# Residue replacements in a minibinder against ribonuclease P protein

The target is the protein component of ribonuclease P from Planctomycetia, part of the enzyme that trims precursor tRNA. The site spans helices, strands and loops, and mixes hydrophobic side chains with many basic ones.

Target sequence: MAFRFQKSDRLLTSFEFQRVYESGMHAADDTLVVIVSPNSLAISRLGLAVSRKAGNAVMRNCWKRRIREAFRTTRSDFPIGLDIVVRPRKGGTPDSRLIHQSLSRLINKASKKTDSQSSSGGMTG

Starting binder, 66 residues: DEEAEERLYAELEAIVREGKARGLSREEIFALVQRFMEENAALFEDNNDLMFELIFLFYDVYSEDQ

Computed backbone of the complex, before any changes:
Amino acid sequence: MAFRFQKSDRLLTSFEFQRVYESGMHAADDTLVVIVSPNSLAISRLGLAVSRKAGNAVMRNCWKRRIREAFRTTRSDFPIGLDIVVRPRKGGTPDSRLIHQSLSRLINKASKKTDSQSSSGGMTG
Amino acid sequence: DEEAEERLYAELEAIVREGKARGLSREEIFALVQRFMEENAALFEDNNDLMFELIFLFYDVYSEDQ
């Protein structure tokens, strides 16, 4: 059975997104930019930041669908308890294989930067 | 609807650029963006992705100085 991307897998508020984007740890490659921040939950959550620079509406939806697919299929490969913001890299291609490989690698790379800090008390979502 | 989304993007960009030109703080501009998003909430019904895209656009446009 394919994993579903559920409402609980999403960042819920502009405040939550703002916190991750401004205070989170970054990693990037030619395909994605990933920003992570610890949360106080038993799950990791995803926010997508796909701007007009990633293309027209069709292209942006392709990016979103493929990033969500990669998140669903690789969530066991990275820590729980992260709020994760993902955006396409400028000039990147929404290739499912590249996104899949980049997402888990970058989340883990960025999350290592948070290992020097205890899980901080985040706001409950 | 791609045209509706493009209008939202264009209006948000205008809000941010005008706010910067007026010397508003980042927080003041973000409050204007949030009010704009509330005024268009029907377009976001259960679609957090569009909301986050617009928030990201705010940061992208705000940091474009230069």

All structures and outcomes here are computed predictions, untested by experiment. Replaced residues always belong to the binder, and target residues are marked as such.

## F52→H, E53→S, I55→L

In helix 3, F52 rests against target L11, L12, F17 and G47. E53 touches target V50 and pairs with K64, while I55 meets target S14 and F17. Relative to the starting design, these replacements seem to leave predicted binding about the same.

H52 and S53 hydrogen-bond to the target backbone at L11 and V50, and L55 keeps the old contacts. The new bonds may only offset the lost packing and salt bridge. The starting design stays.

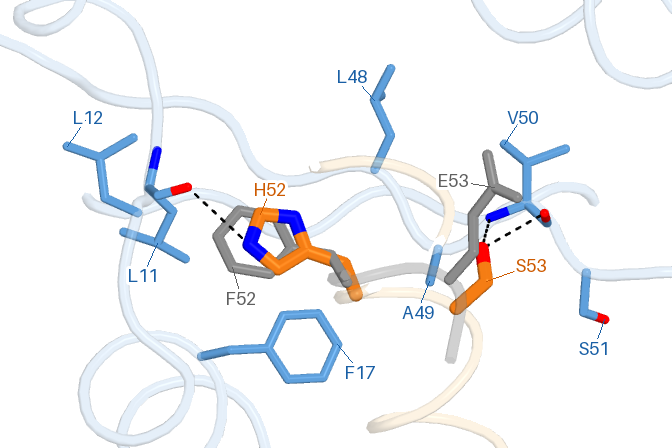
F52→H and E53→S near target L11, F17 and V50, with old side chains gray, new ones orange and target residues blue. Each close-up shows one of several predicted models, with close polar atoms joined by dashes; the text counts only contacts that most of the models share.

## E2→P, Y9→F

In helix 1, E2 touches target A57 and Y9 lies against target R52. Given these replacements, binding is expected to be essentially unaltered.

P2 loses its contact, while F9 still meets target R52, so the hydroxyl looks dispensable here. Neither is kept.

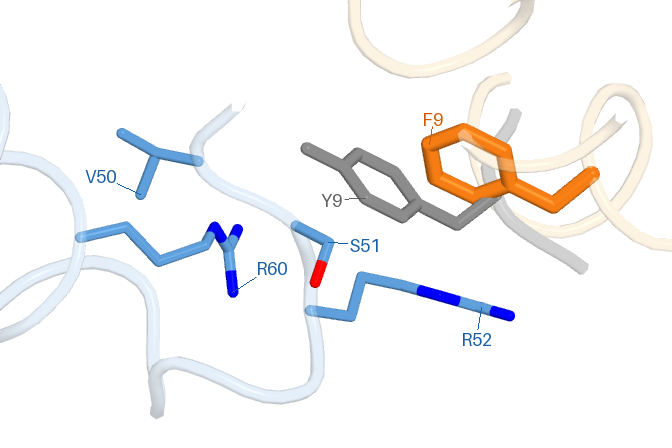
Y9→F beside target S51, R52 and R60.

## N48→V

N48, in helix 3, hydrogen-bonds to the backbone of target L11. The predicted effect of valine on binding is about nil.

V48 only grazes target R10 and L11, suggesting that the bond adds little in this setting. N48 stays.

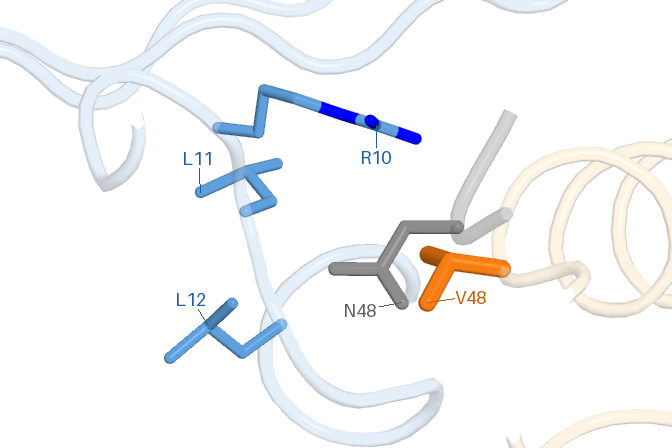
N48→V beside target R10, L11 and L12.

## A10→D

A10, in helix 1, just reaches target R52. With aspartate here, modelled binding stays flat.

D10 forms a salt bridge to that arginine, which binder E13 already engages, perhaps limiting the benefit. It is not kept.

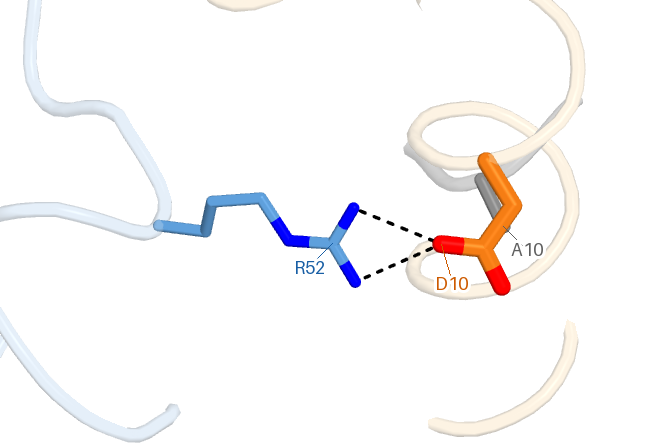
A10→D beside target R52.

## Q34→K, F56→Y

Q34 in helix 2 hydrogen-bonds to target S14, and F56 in helix 3 covers target Y21, A49, S51 and R87. This mutant is predicted to bind about as well as the starting design.

Y56 adds a hydrogen bond to target R87, while K34 loses the one to S14. The effects may cancel, and neither is kept.

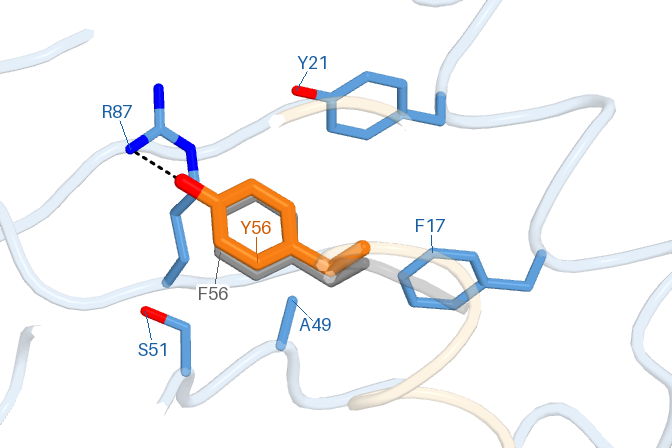
F56→Y among target Y21, A49, S51 and R87.

## F56→L, D60→E

F56 sits on the patch around target Y21, and D60, further along helix 3, pairs with target K53. Following these replacements, predicted binding is enhanced.

L56 touches target Y21 and A49, and E60 keeps the salt bridge. A smaller hydrophobe and a longer acid may seat the helix better, though the contacts show no obvious gain. Both are carried forward.

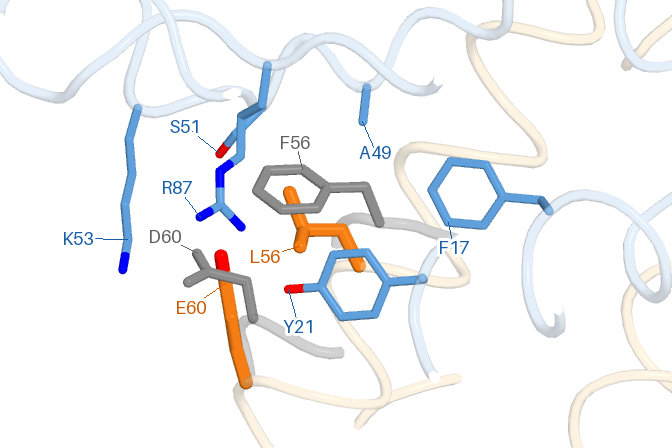
F56→L and D60→E near target Y21, A49 and K53.

## Y9→F, F52→H, E53→S

Y9 meets target R52, F52 touches target L11, F17 and G47, and E53 contacts target V50 and K64. Relative to the best design so far, the modelled mutant favors complex formation.

F9 spreads across target S51, R52 and R60, H52 meets target F17 and A49, and S53 bonds to the target V50 backbone. Binder E5 and E6 gain salt bridges to target R60. Each replacement appeared earlier in a neutral mutant, so the gain may depend on their combination or on L56 and E60. All three are kept.

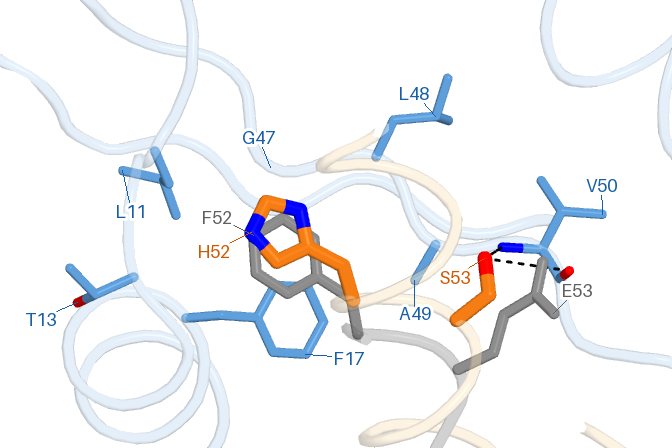
F52→H and E53→S near target F17, A49 and V50.

## S53→V, E60→S

S53 bonds to the backbone of target V50, while E60 now hydrogen-bonds to target S51 and touches K53. Given these replacements, expected binding is greatly diminished.

No reliable bound arrangement emerges. Valine lacks the hydroxyl and serine lacks glutamate's reach and charge, so either loss could be responsible. Both are dropped.

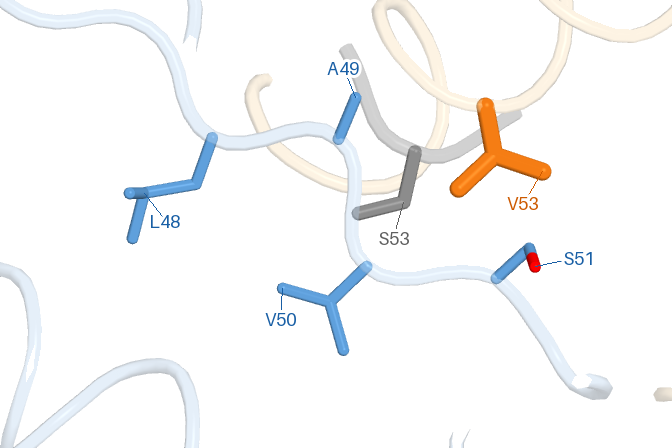
S53→V beside target A49, V50 and S51.

## F9→Y, E60→D

F9 lies against target S51, R52 and R60, and E60 engages target S51 and K53. Predicted binding moves sharply downward.

The mutant cannot be placed on the target with confidence. Both residues were tolerated in the starting design, so the revised interface may have less room for a hydroxyl or need the longer acid. Neither is kept.

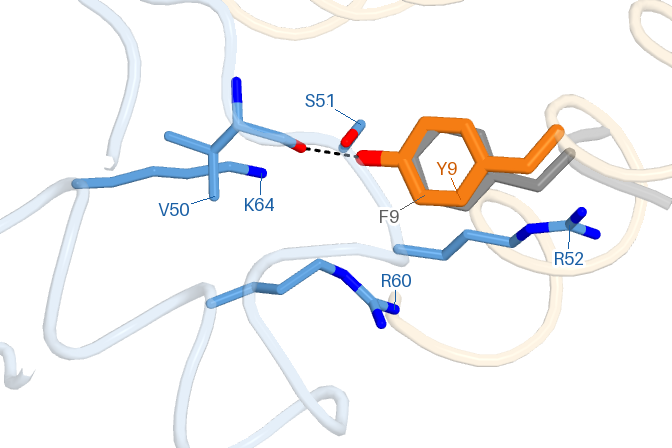
F9→Y beside target S51, R52 and R60.

## A10→D, R26→K, L43→Y

A10 grazes target R52. In helix 2, R26 pairs with target E22, and L43 has no lasting target contact. With these replacements applied, modelled binding goes up.

D10 pairs with target R52, K26 preserves the bridge to target E22, and Y43 stays off the interface. The added charge pair may help, but A10→D alone was neutral earlier, so credit is uncertain. All three are carried forward.

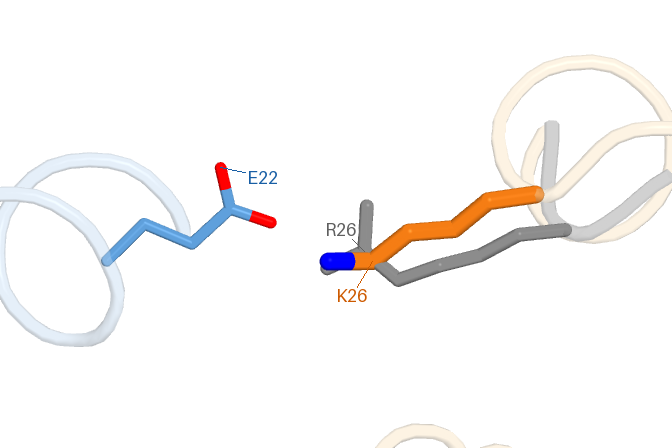
R26→K beside target E22.

## F30→N

F30, in helix 2, leans on target Q18. The asparagine mutant is predicted to bind better.

N30 hydrogen-bonds to that glutamine, and binder Q34 and I55 also gain contacts with it. An amide probably suits this polar partner better than a ring does. N30 is kept.

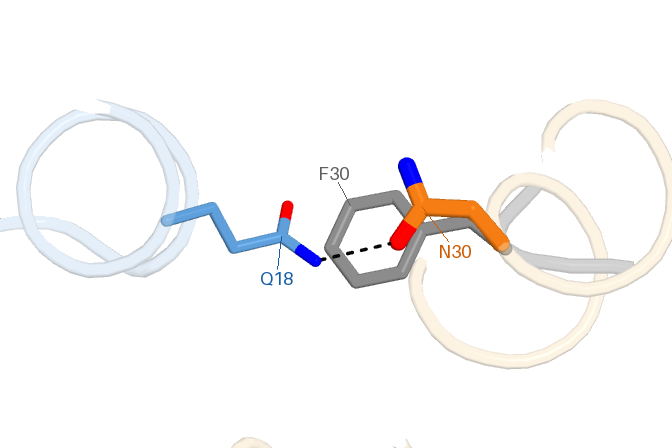
F30→N beside target Q18.

## E5→Q, K26→M, Q34→L

E5 pairs with target R60 and K64, and K26 with target E22. Q34 hydrogen-bonds to target S14 and Q18. Following these replacements, predicted binding is reduced.

All three new side chains merely brush the target. Losing the salt bridges and hydrogen bonds is the likely cost, though their shares cannot be separated. None is kept.

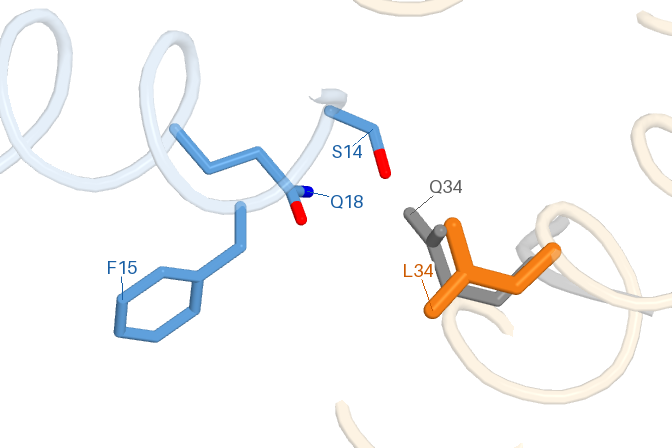
Q34→L near target S14, F15 and Q18.

## E2→L, F9→V

E2 touches target A57, and F9 lies against target R52 and R60. Relative to the best design so far, the modelled mutant disfavors complex formation.

L2 makes no lasting contact, and V9 reaches only target R52. Valine may be too small to span both arginines. Both replacements are dropped.

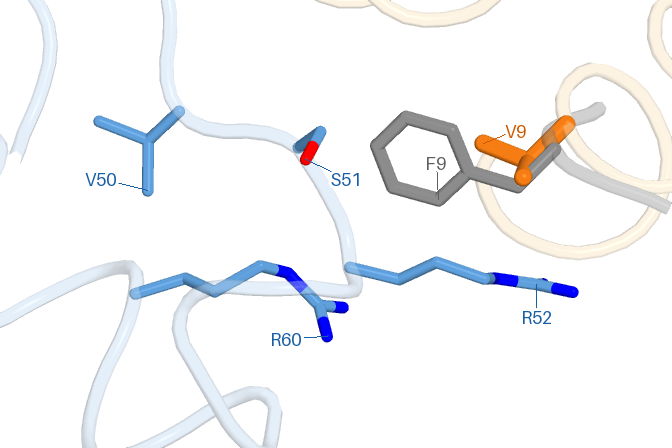
F9→V near target R52 and R60.

## F36→L, I55→L

F36 in helix 2 is off the interface, while I55 meets target S14, F17 and Q18. Given these replacements, expected binding is improved.

L55 keeps the same partners, L36 remains out of contact, and binder F9 regains target S51. The contacts explain little, though leucine's preference for helices may help. Both are kept.

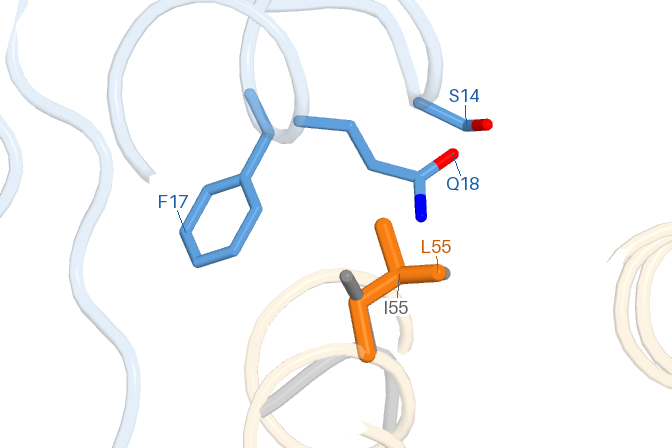
I55→L against target S14, F17 and Q18.

## E27→D, N30→F, N48→V

E27 in helix 2 makes no stable target contact. N30 hydrogen-bonds to target Q18, and N48 now to the target L12 backbone. The predicted direction for binding is downward.

D27 stays clear, F30 rests on target Q18, and V48 hardly reaches the target. Binder Q34 also loses its bond to target Q18, and H52 shifts its backbone bond from target L12 to L11. Undoing the favorable F30→N plausibly contributes. None is kept.

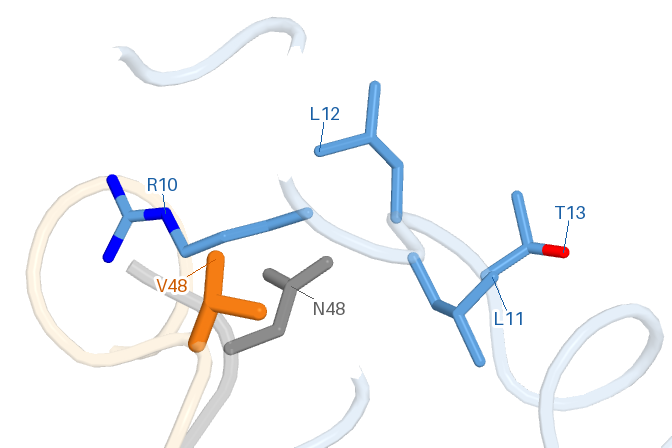
N48→V near target R10, L11 and L12.

## N30→K, Y59→N, E60→P

N30 bonds to target Q18. Y59 in helix 3 lies against target Y21 and hydrogen-bonds to Q18 and E22, while E60 engages target S51 and K53. With these replacements, modelled binding falls steeply.

No trustworthy complex is obtained. Proline may distort helix 3, and N59 lacks the ring that covered target Y21. All three are discarded.

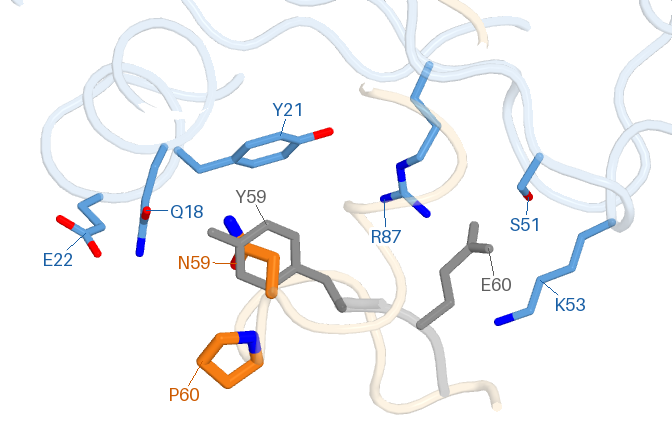
Y59→N and E60→P near target Q18, Y21, E22 and K53.

## E18→A, N30→F, L57→A

Binder E18 in helix 1 is off the interface, N30 bonds to target Q18, and L57 in helix 3 covers target S51, R52 and K53. This mutant is predicted to bind worse.

A18 stays out of contact, F30 again trades a hydrogen bond for packing, and A57 only skims target S51. Either loss could explain the decline. None is kept.

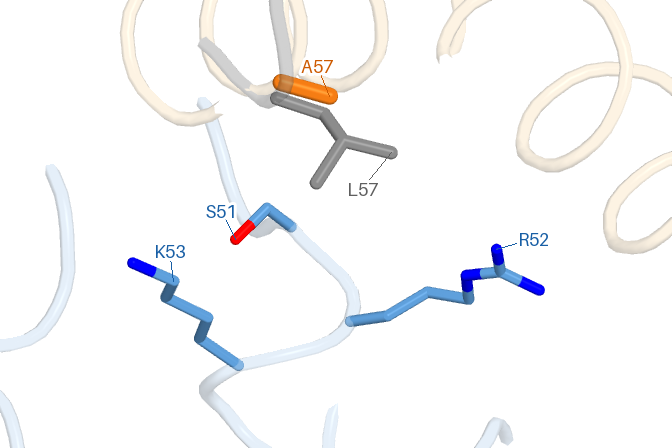
L57→A beside target S51, R52 and K53.

## The final design

The best design overall is the F36→L, I55→L mutant, predicted to bind far better than the start and with a confidently modelled interface. It also carries Y9→F, A10→D, R26→K, F30→N, L43→Y, F52→H, E53→S, F56→L and D60→E.

Final sequence: DEEAEERLFDELEAIVREGKARGLSKEEINALVQRLMEENAAYFEDNNDLMHSLLLLFYEVYSEDQ

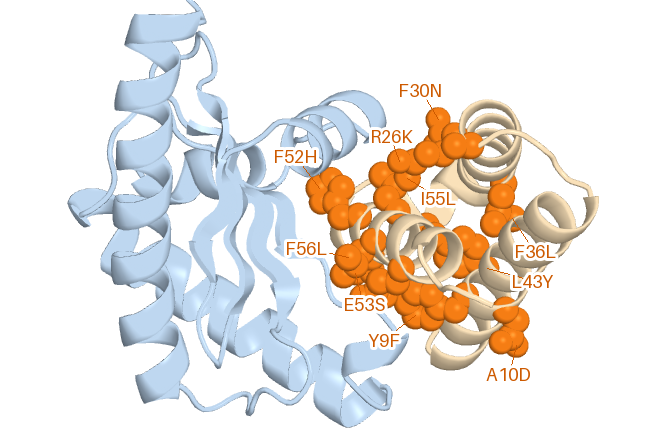
The final complex, with the target pale blue, the binder pale orange and side chains that differ from the start as orange spheres.

## What this target wants

Along helix 3, the predictions favor leucines at 55, 56 and 57 against target F17, Y21 and S51–K53, with Y59 beside target Y21 and E22. They favor H52 and S53 as polar partners for the target backbone, and a long acid at 60 reaching target S51 and K53.

In helix 1, they favor F9 amid acids at 5, 6, 10 and 13, facing target R52, R60 and K64. In helix 2, they favor a base at 26 for target E22 and amides at 30 and 34 for target Q18 and S14.

Changes to avoid include restoring phenylalanine at 30, shrinking 9 or 57, and stripping charged or hydrogen-bonding groups from the interface. Every mutant that replaces E60 has far worse predicted binding, although each carries other replacements too. Most of these preferences come from grouped changes, and only N30 shows a predicted gain on its own.